The target is a DUF4251 domain-containing protein from Aquimarina.

Target sequence: MNYLFKLLIISSFIGVVSCKSSEVTNQKKADQFVKLQELIESKSYQIDINAIYPFNTAATTQVLNNILFQTGNSAARIDVRGNGNYIKISDDKVKANLAFFGERQISGNYGRTDGGIQLDDSVQKYTVTKNDKKKTLSIKFNANDGIENFSVTIIASINMRVSIGVNSSHLNRISYDGTIETLEEGFNDL

Starting binder, the first template: QRHRSEQDRKIKESFQKLFREAQKGGQPHKVIDFFQNILSFLKKNGDPHLYRLVKELYEEFLRELQ

All structures and binding effects here are computed predictions that experiments would have to confirm.

## Variant 1: S14I

Q: On the binder's first helix, Ser14 touches target Gln62 and Val63 and hydrogen-bonds to Asn66. Is S14I predicted to enhance affinity, reduce it or leave it alone?

A: Reduce it. Ile14 touches all three residues but has no hydroxyl for the hydrogen bond, which probably explains the loss.

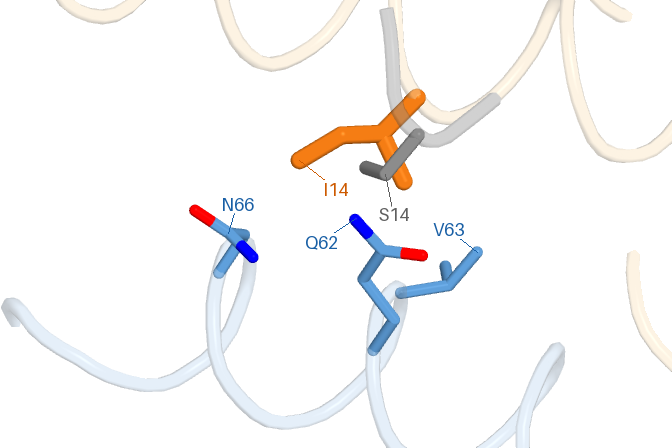
S14I beside target Gln62, Val63 and Asn66, with the old side chain gray, the new one orange and target residues blue. These views use one predicted model apiece and draw its polar contacts as dashes; the text counts only contacts that most of the models share.

## Variant 2: F34L

Q: Phe34, on the binder's second helix, rests against target Thr60, Val63, Leu64, Phe101 and Gly102. Does predicted binding go down after F34L?

A: No, it goes up, and this variant becomes the template. Leu34 keeps only Thr60, Phe101 and Gly102, while binder Leu18 gains contact with Thr60. A somewhat smaller hydrophobic side chain may let the helices settle more comfortably.

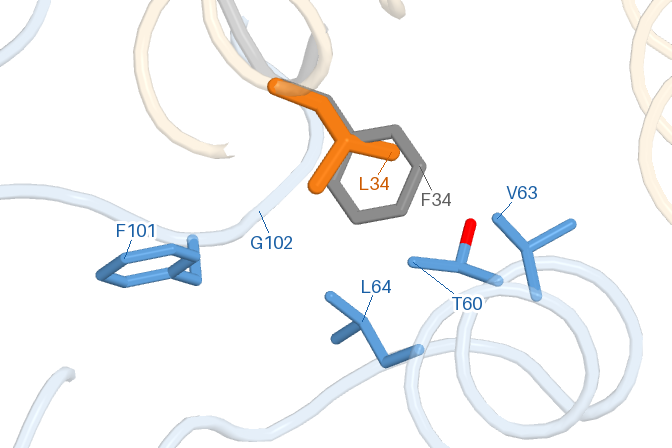
F34L among target Thr60, Val63, Leu64, Phe101 and Gly102.

## Variant 3: L50K

Q: Leu50, on the binder's third helix, now leans on target Gln70. Should L50K be avoided?

A: No, it boosts predicted binding and is carried forward. Lys50 hydrogen-bonds to the backbone of target Ile67 and Phe69. Its amine likely suits the carbonyls exposed where that target helix ends.

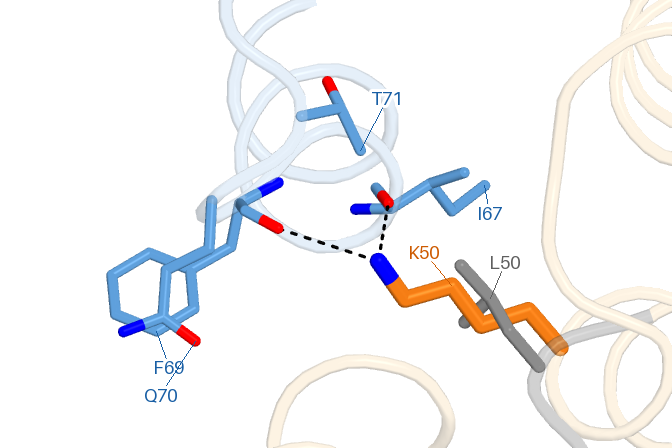
L50K near target Ile67, Phe69, Gln70 and Thr71.

## Variant 4: F15L and N45F

Q: Binder Phe15 contacts target Val63 and Ile67, and binder Asn45 grazes Asn83. Does the binder do better with F15L and N45F?

A: No, predicted binding is worse, so the template stays. Leu15 loses Ile67. Phe45 lies against Asn83, but binder Lys44 stops packing there. The ring may crowd this polar spot, though neither substitution is isolated.

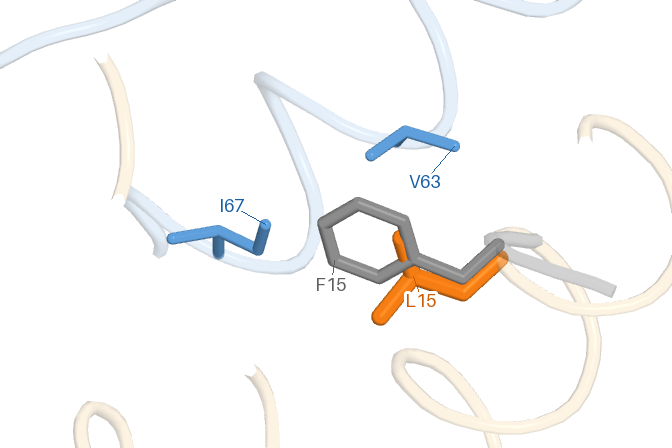
F15L beside target Val63 and Ile67.

## Variant 5: K30Y and I38Y

Q: Binder Lys30 forms a salt bridge with target Glu103 and a backbone hydrogen bond with Arg104. Binder Ile38 nestles against Leu64, Ile67 and Phe101. Is the K30Y, I38Y variant better, worse or the same as the template?

A: Far worse in the prediction, and it is dropped. Tyr30 gives up both bonds for contacts with Arg104 and Gln105, while Tyr38 trades Ile67 for Ile78. A bulky, polar-tipped ring may fit that hydrophobic patch poorly, but either substitution could contribute.

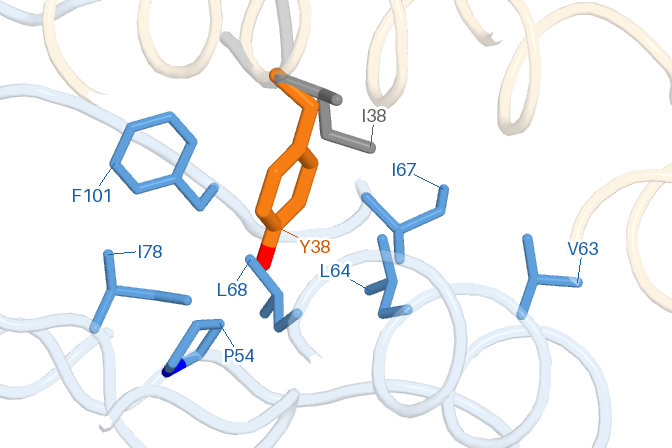
I38Y among target Pro54, Val63, Leu64, Ile67, Leu68, Ile78 and Phe101.

## Variant 6: Q36K and N37Q

Q: Binder Gln36 brushes target Asp114 and Gly115. Binder Asn37 touches Phe100 and Phe101 and hydrogen-bonds to the Phe100 backbone. If the template acquires Q36K and N37Q, which way does binding move?

A: Upward, the prediction says, and both are kept. Lys36 settles against Asp114 and Gly115, while Gln37 hydrogen-bonds to the backbones of both Phe100 and Asp114. The longer amide appears to bridge two target loops, and the positive charge may complement Asp114.

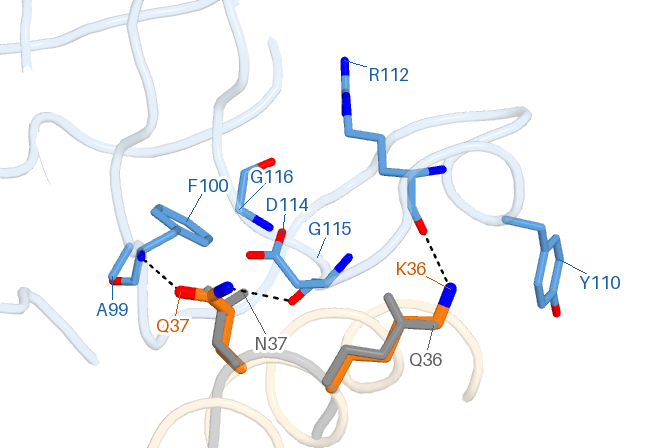
Q36K and N37Q near target Ala99, Phe100, Tyr110, Arg112, Asp114, Gly115 and Gly116.

## Variant 7: F15L, D33L, I38V and S40K

Q: Binder Phe15 touches target Val63 and Ile67, Asp33 forms a salt bridge with Arg104, Ile38 meets Leu64 and Ile67, and Ser40 skims Asp114. Are F15L, D33L, I38V and S40K together affinity-enhancing, affinity-reducing or neutral?

A: Enhancing, by prediction, and all four enter the template. Leu15 keeps only Val63, Leu33 exchanges the salt bridge for packing against Ile106 and Thr113, and Val38 shifts to Phe101. Lys40 forms a salt bridge with Asp114, and binder Lys36 gains hydrogen bonds to the Tyr110 and Thr113 backbones. A firmer grip on this target loop is a plausible reason, though the credit cannot be divided.

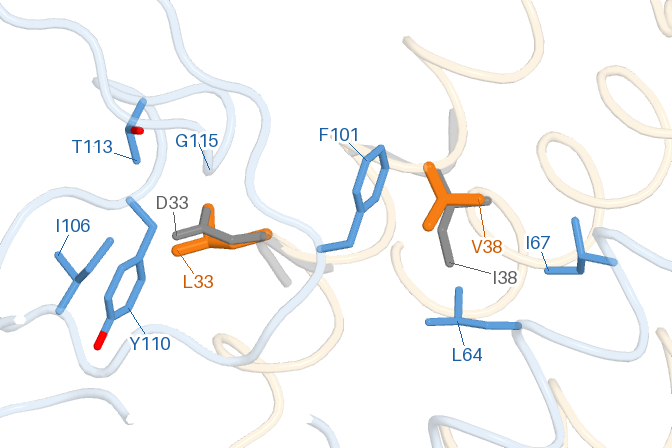
D33L and I38V with target Leu64, Ile67, Phe101, Ile106, Tyr110, Thr113 and Gly115.

## Variant 8: Q1S and K44A

Q: Binder Gln1 has no lasting target contact, while Lys44 touches target Asn83 and hydrogen-bonds to its backbone. Does predicted binding fall after Q1S and K44A?

A: No, it stays about level, and the template stands. Ser1 remains free and Ala44 only grazes Asn83, so the lost hydrogen bond seems dispensable.

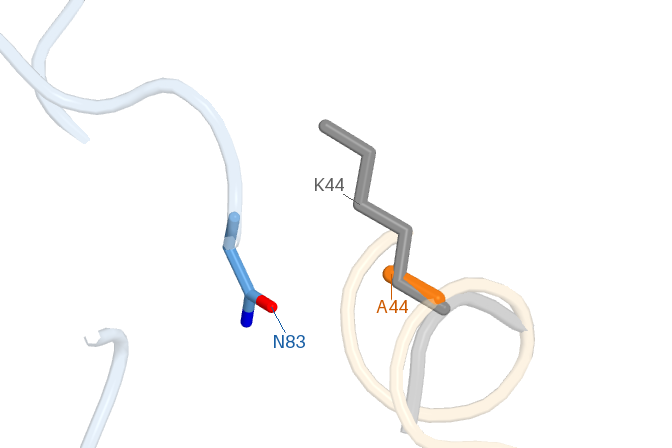
K44A beside target Asn83.

## Variant 9: Q7E, L34R, F41V and K50R

Q: Binder Gln7 touches target Phe69, Leu34 meets Phe101 and Gly102, and Phe41 sits among Leu68, Ile78, Val80 and Phe101. Lys50 bonds to the Ile67 and Phe69 backbones. Should the combination Q7E, L34R, F41V and K50R be avoided?

A: Yes, predicted binding drops sharply, and it is discarded. No reliable bound structure emerges, so there are no new contacts to read. Burying a charge at 34 and shrinking the side chain at 41 are both suspects.

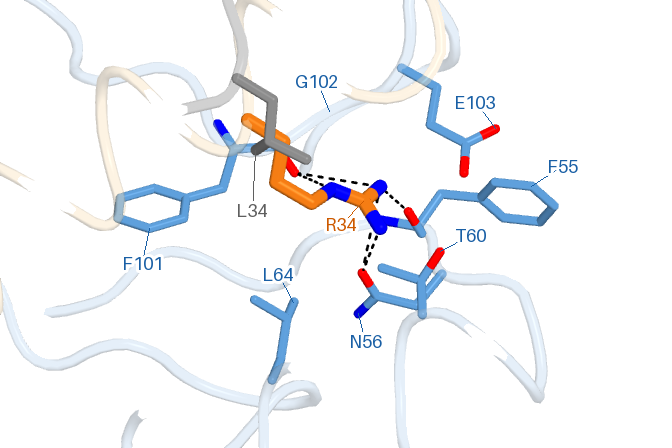
L34R among target Phe55, Asn56, Thr60, Leu64, Phe101, Gly102 and Glu103.

## Variant 10: L18I, L34E, K36E and F41V

Q: Binder Leu18 touches target Ala59, Thr60 and Val63, Lys36 lies against Asp114, and Leu34 and Phe41 flank Phe101. Is binding better with L18I, L34E, K36E and F41V?

A: No, it is predicted to be far worse, again without a trustworthy placement, and none is kept. Glu36 might repel Asp114, Glu34 puts charge against a nonpolar surface, and Val41 probably leaves a gap.

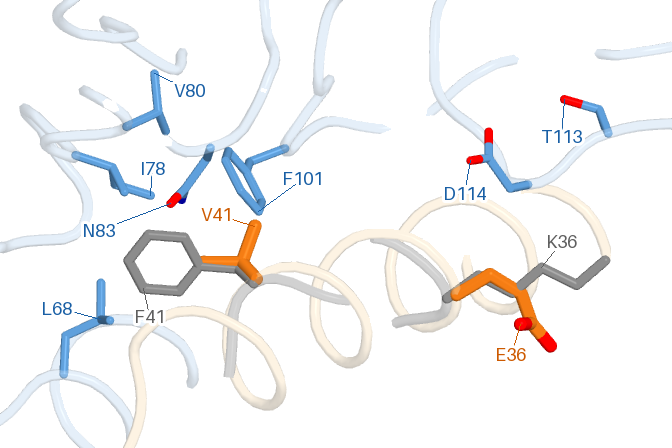
F41V and K36E laid onto the template's pose, with target Leu68, Ile78, Val80, Asn83, Phe101, Thr113 and Asp114.

## Variant 11: F41W

Q: Binder Phe41 occupies the pocket lined by target Leu68, Ile78, Val80 and Phe101. Is F41W better, worse or the same?

A: About the same in predicted binding, so Phe41 stays. Trp41 loses Val80 but reaches Asn73 and hydrogen-bonds to the Asp79 backbone. The pocket seems to accept a larger ring, with the gains perhaps offset by contacts that binder Lys36 loses.

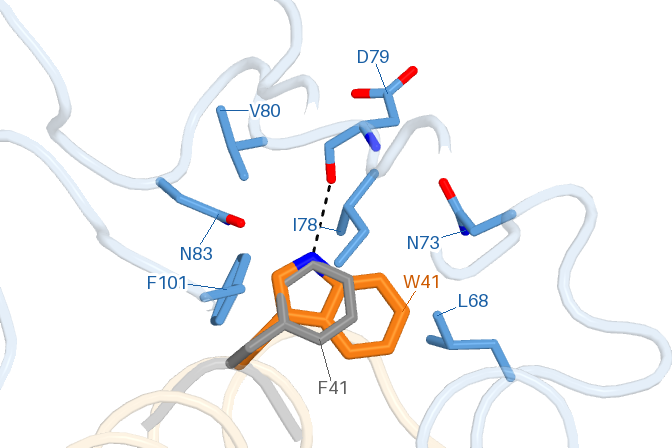
F41W among target Leu68, Asn73, Ile78, Asp79, Val80, Asn83 and Phe101.

## Variant 12: Q1S

Q: Gln1, at the binder's tip, has no stable partner on the target. Which way would Q1S alone move binding?

A: Probably nowhere: the prediction is essentially flat, and Gln1 stays. Ser1 finds no partner either, which also suggests that K44A was neutral in variant 8.

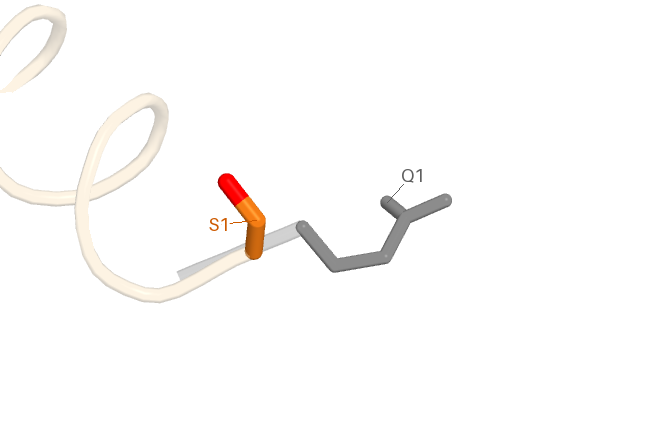
Q1S, with no target residue close enough to draw.

## Variant 13: L34G and F35Y

Q: Binder Leu34 contacts target Phe101 and Gly102, and binder Phe35 contacts Val63. Do L34G and F35Y enhance affinity, reduce it or make no difference?

A: They reduce predicted affinity and are set aside. Tyr35 still touches Val63, but Gly34 only skims Phe100, Phe101 and Gly102. Glycine gives up packing and tends to weaken helices, though the tyrosine may also be responsible.

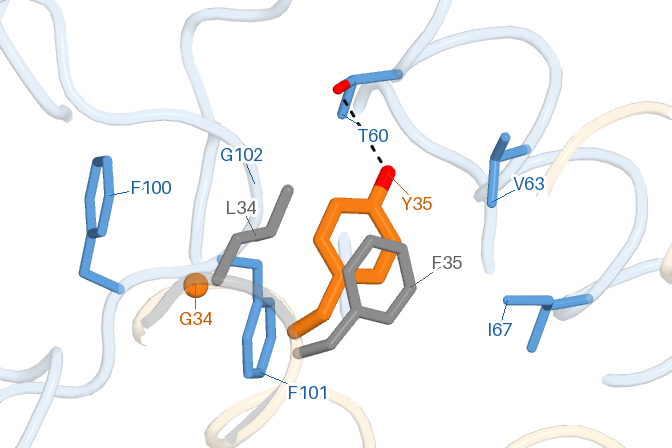
L34G and F35Y near target Thr60, Val63, Ile67, Phe100, Phe101 and Gly102.

## Variant 14: F35Y

Q: With Leu34 in place, binder Phe35 rests on target Val63. Does binding go down after F35Y alone?

A: Yes, steeply in the prediction, with no dependable bound structure, so Phe35 stays. The hydroxyl may be hard to accommodate in nonpolar surroundings. Gly34 possibly made room for it in variant 13, but the contacts do not explain the difference.

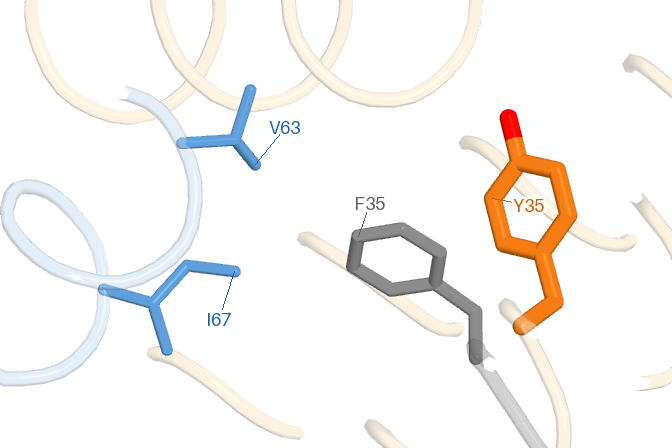
F35Y laid onto the template's pose, beside target Val63 and Ile67.

## Variant 15: H3S and K30Y

Q: Binder His3 makes no consistent target contact, and Lys30 now touches target Glu103 and Gln105. Should H3S with K30Y be avoided?

A: Not necessarily; the pair is predicted to be roughly neutral, and the template is unchanged. Ser3 stays unengaged and Tyr30 keeps the Glu103 contact. This points toward I38Y as the problem in variant 5, although that template was different.

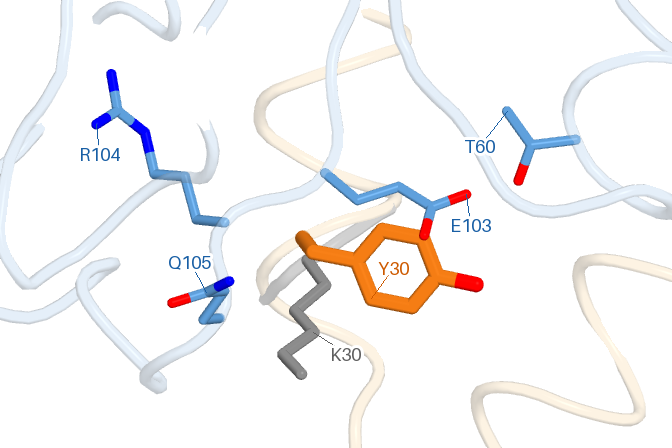
K30Y near target Thr60, Glu103, Arg104 and Gln105.

## What this target wants

The best design is variant 7, predicted to bind far better than the start through a confidently modelled interface. It carries F15L, D33L, F34L, Q36K, N37Q, I38V, S40K and L50K.

Final sequence: QRHRSEQDRKIKESLQKLFREAQKGGQPHKVILLFKQVLKFLKKNGDPHKYRLVKELYEEFLRELQ

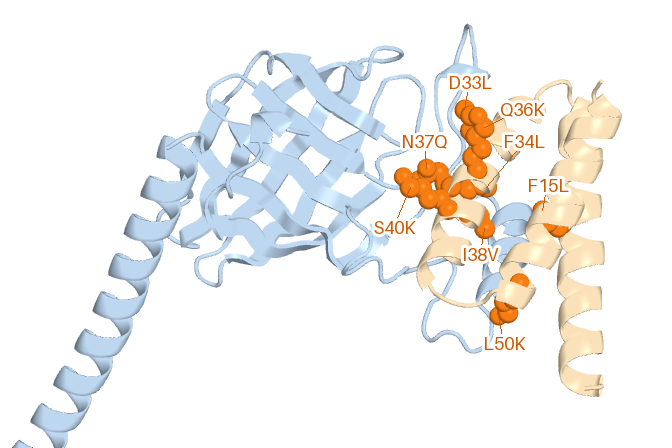
The final complex, with the target pale blue, the binder pale orange and side chains that differ from the start as orange spheres.

The predictions favor a hydrophobic center on the binder's second helix. Leu34, compact Val38 and an aromatic ring at 41 surround target Phe101, while Phe35 joins binder Leu15 and Leu18 against target Val63.

Around that center, they favor hydrogen-bond donors: Ser14 for target Asn66, Lys50 for the Ile67 and Phe69 backbones, and Gln37 to link Phe100 with Asp114. Binder Lys36 and Lys40 near Asp114, and Leu33 against Ile106, also belong to improved variants, though none was tested alone. Binder positions 1, 3, 30 and 44 appear tolerant.

The clearest substitutions to avoid are S14I and F35Y. On weaker evidence from combined substitutions, the predictions also disfavor charge or glycine at 34, glutamate at 36, tyrosine at 38, valine at 41 and phenylalanine at 45.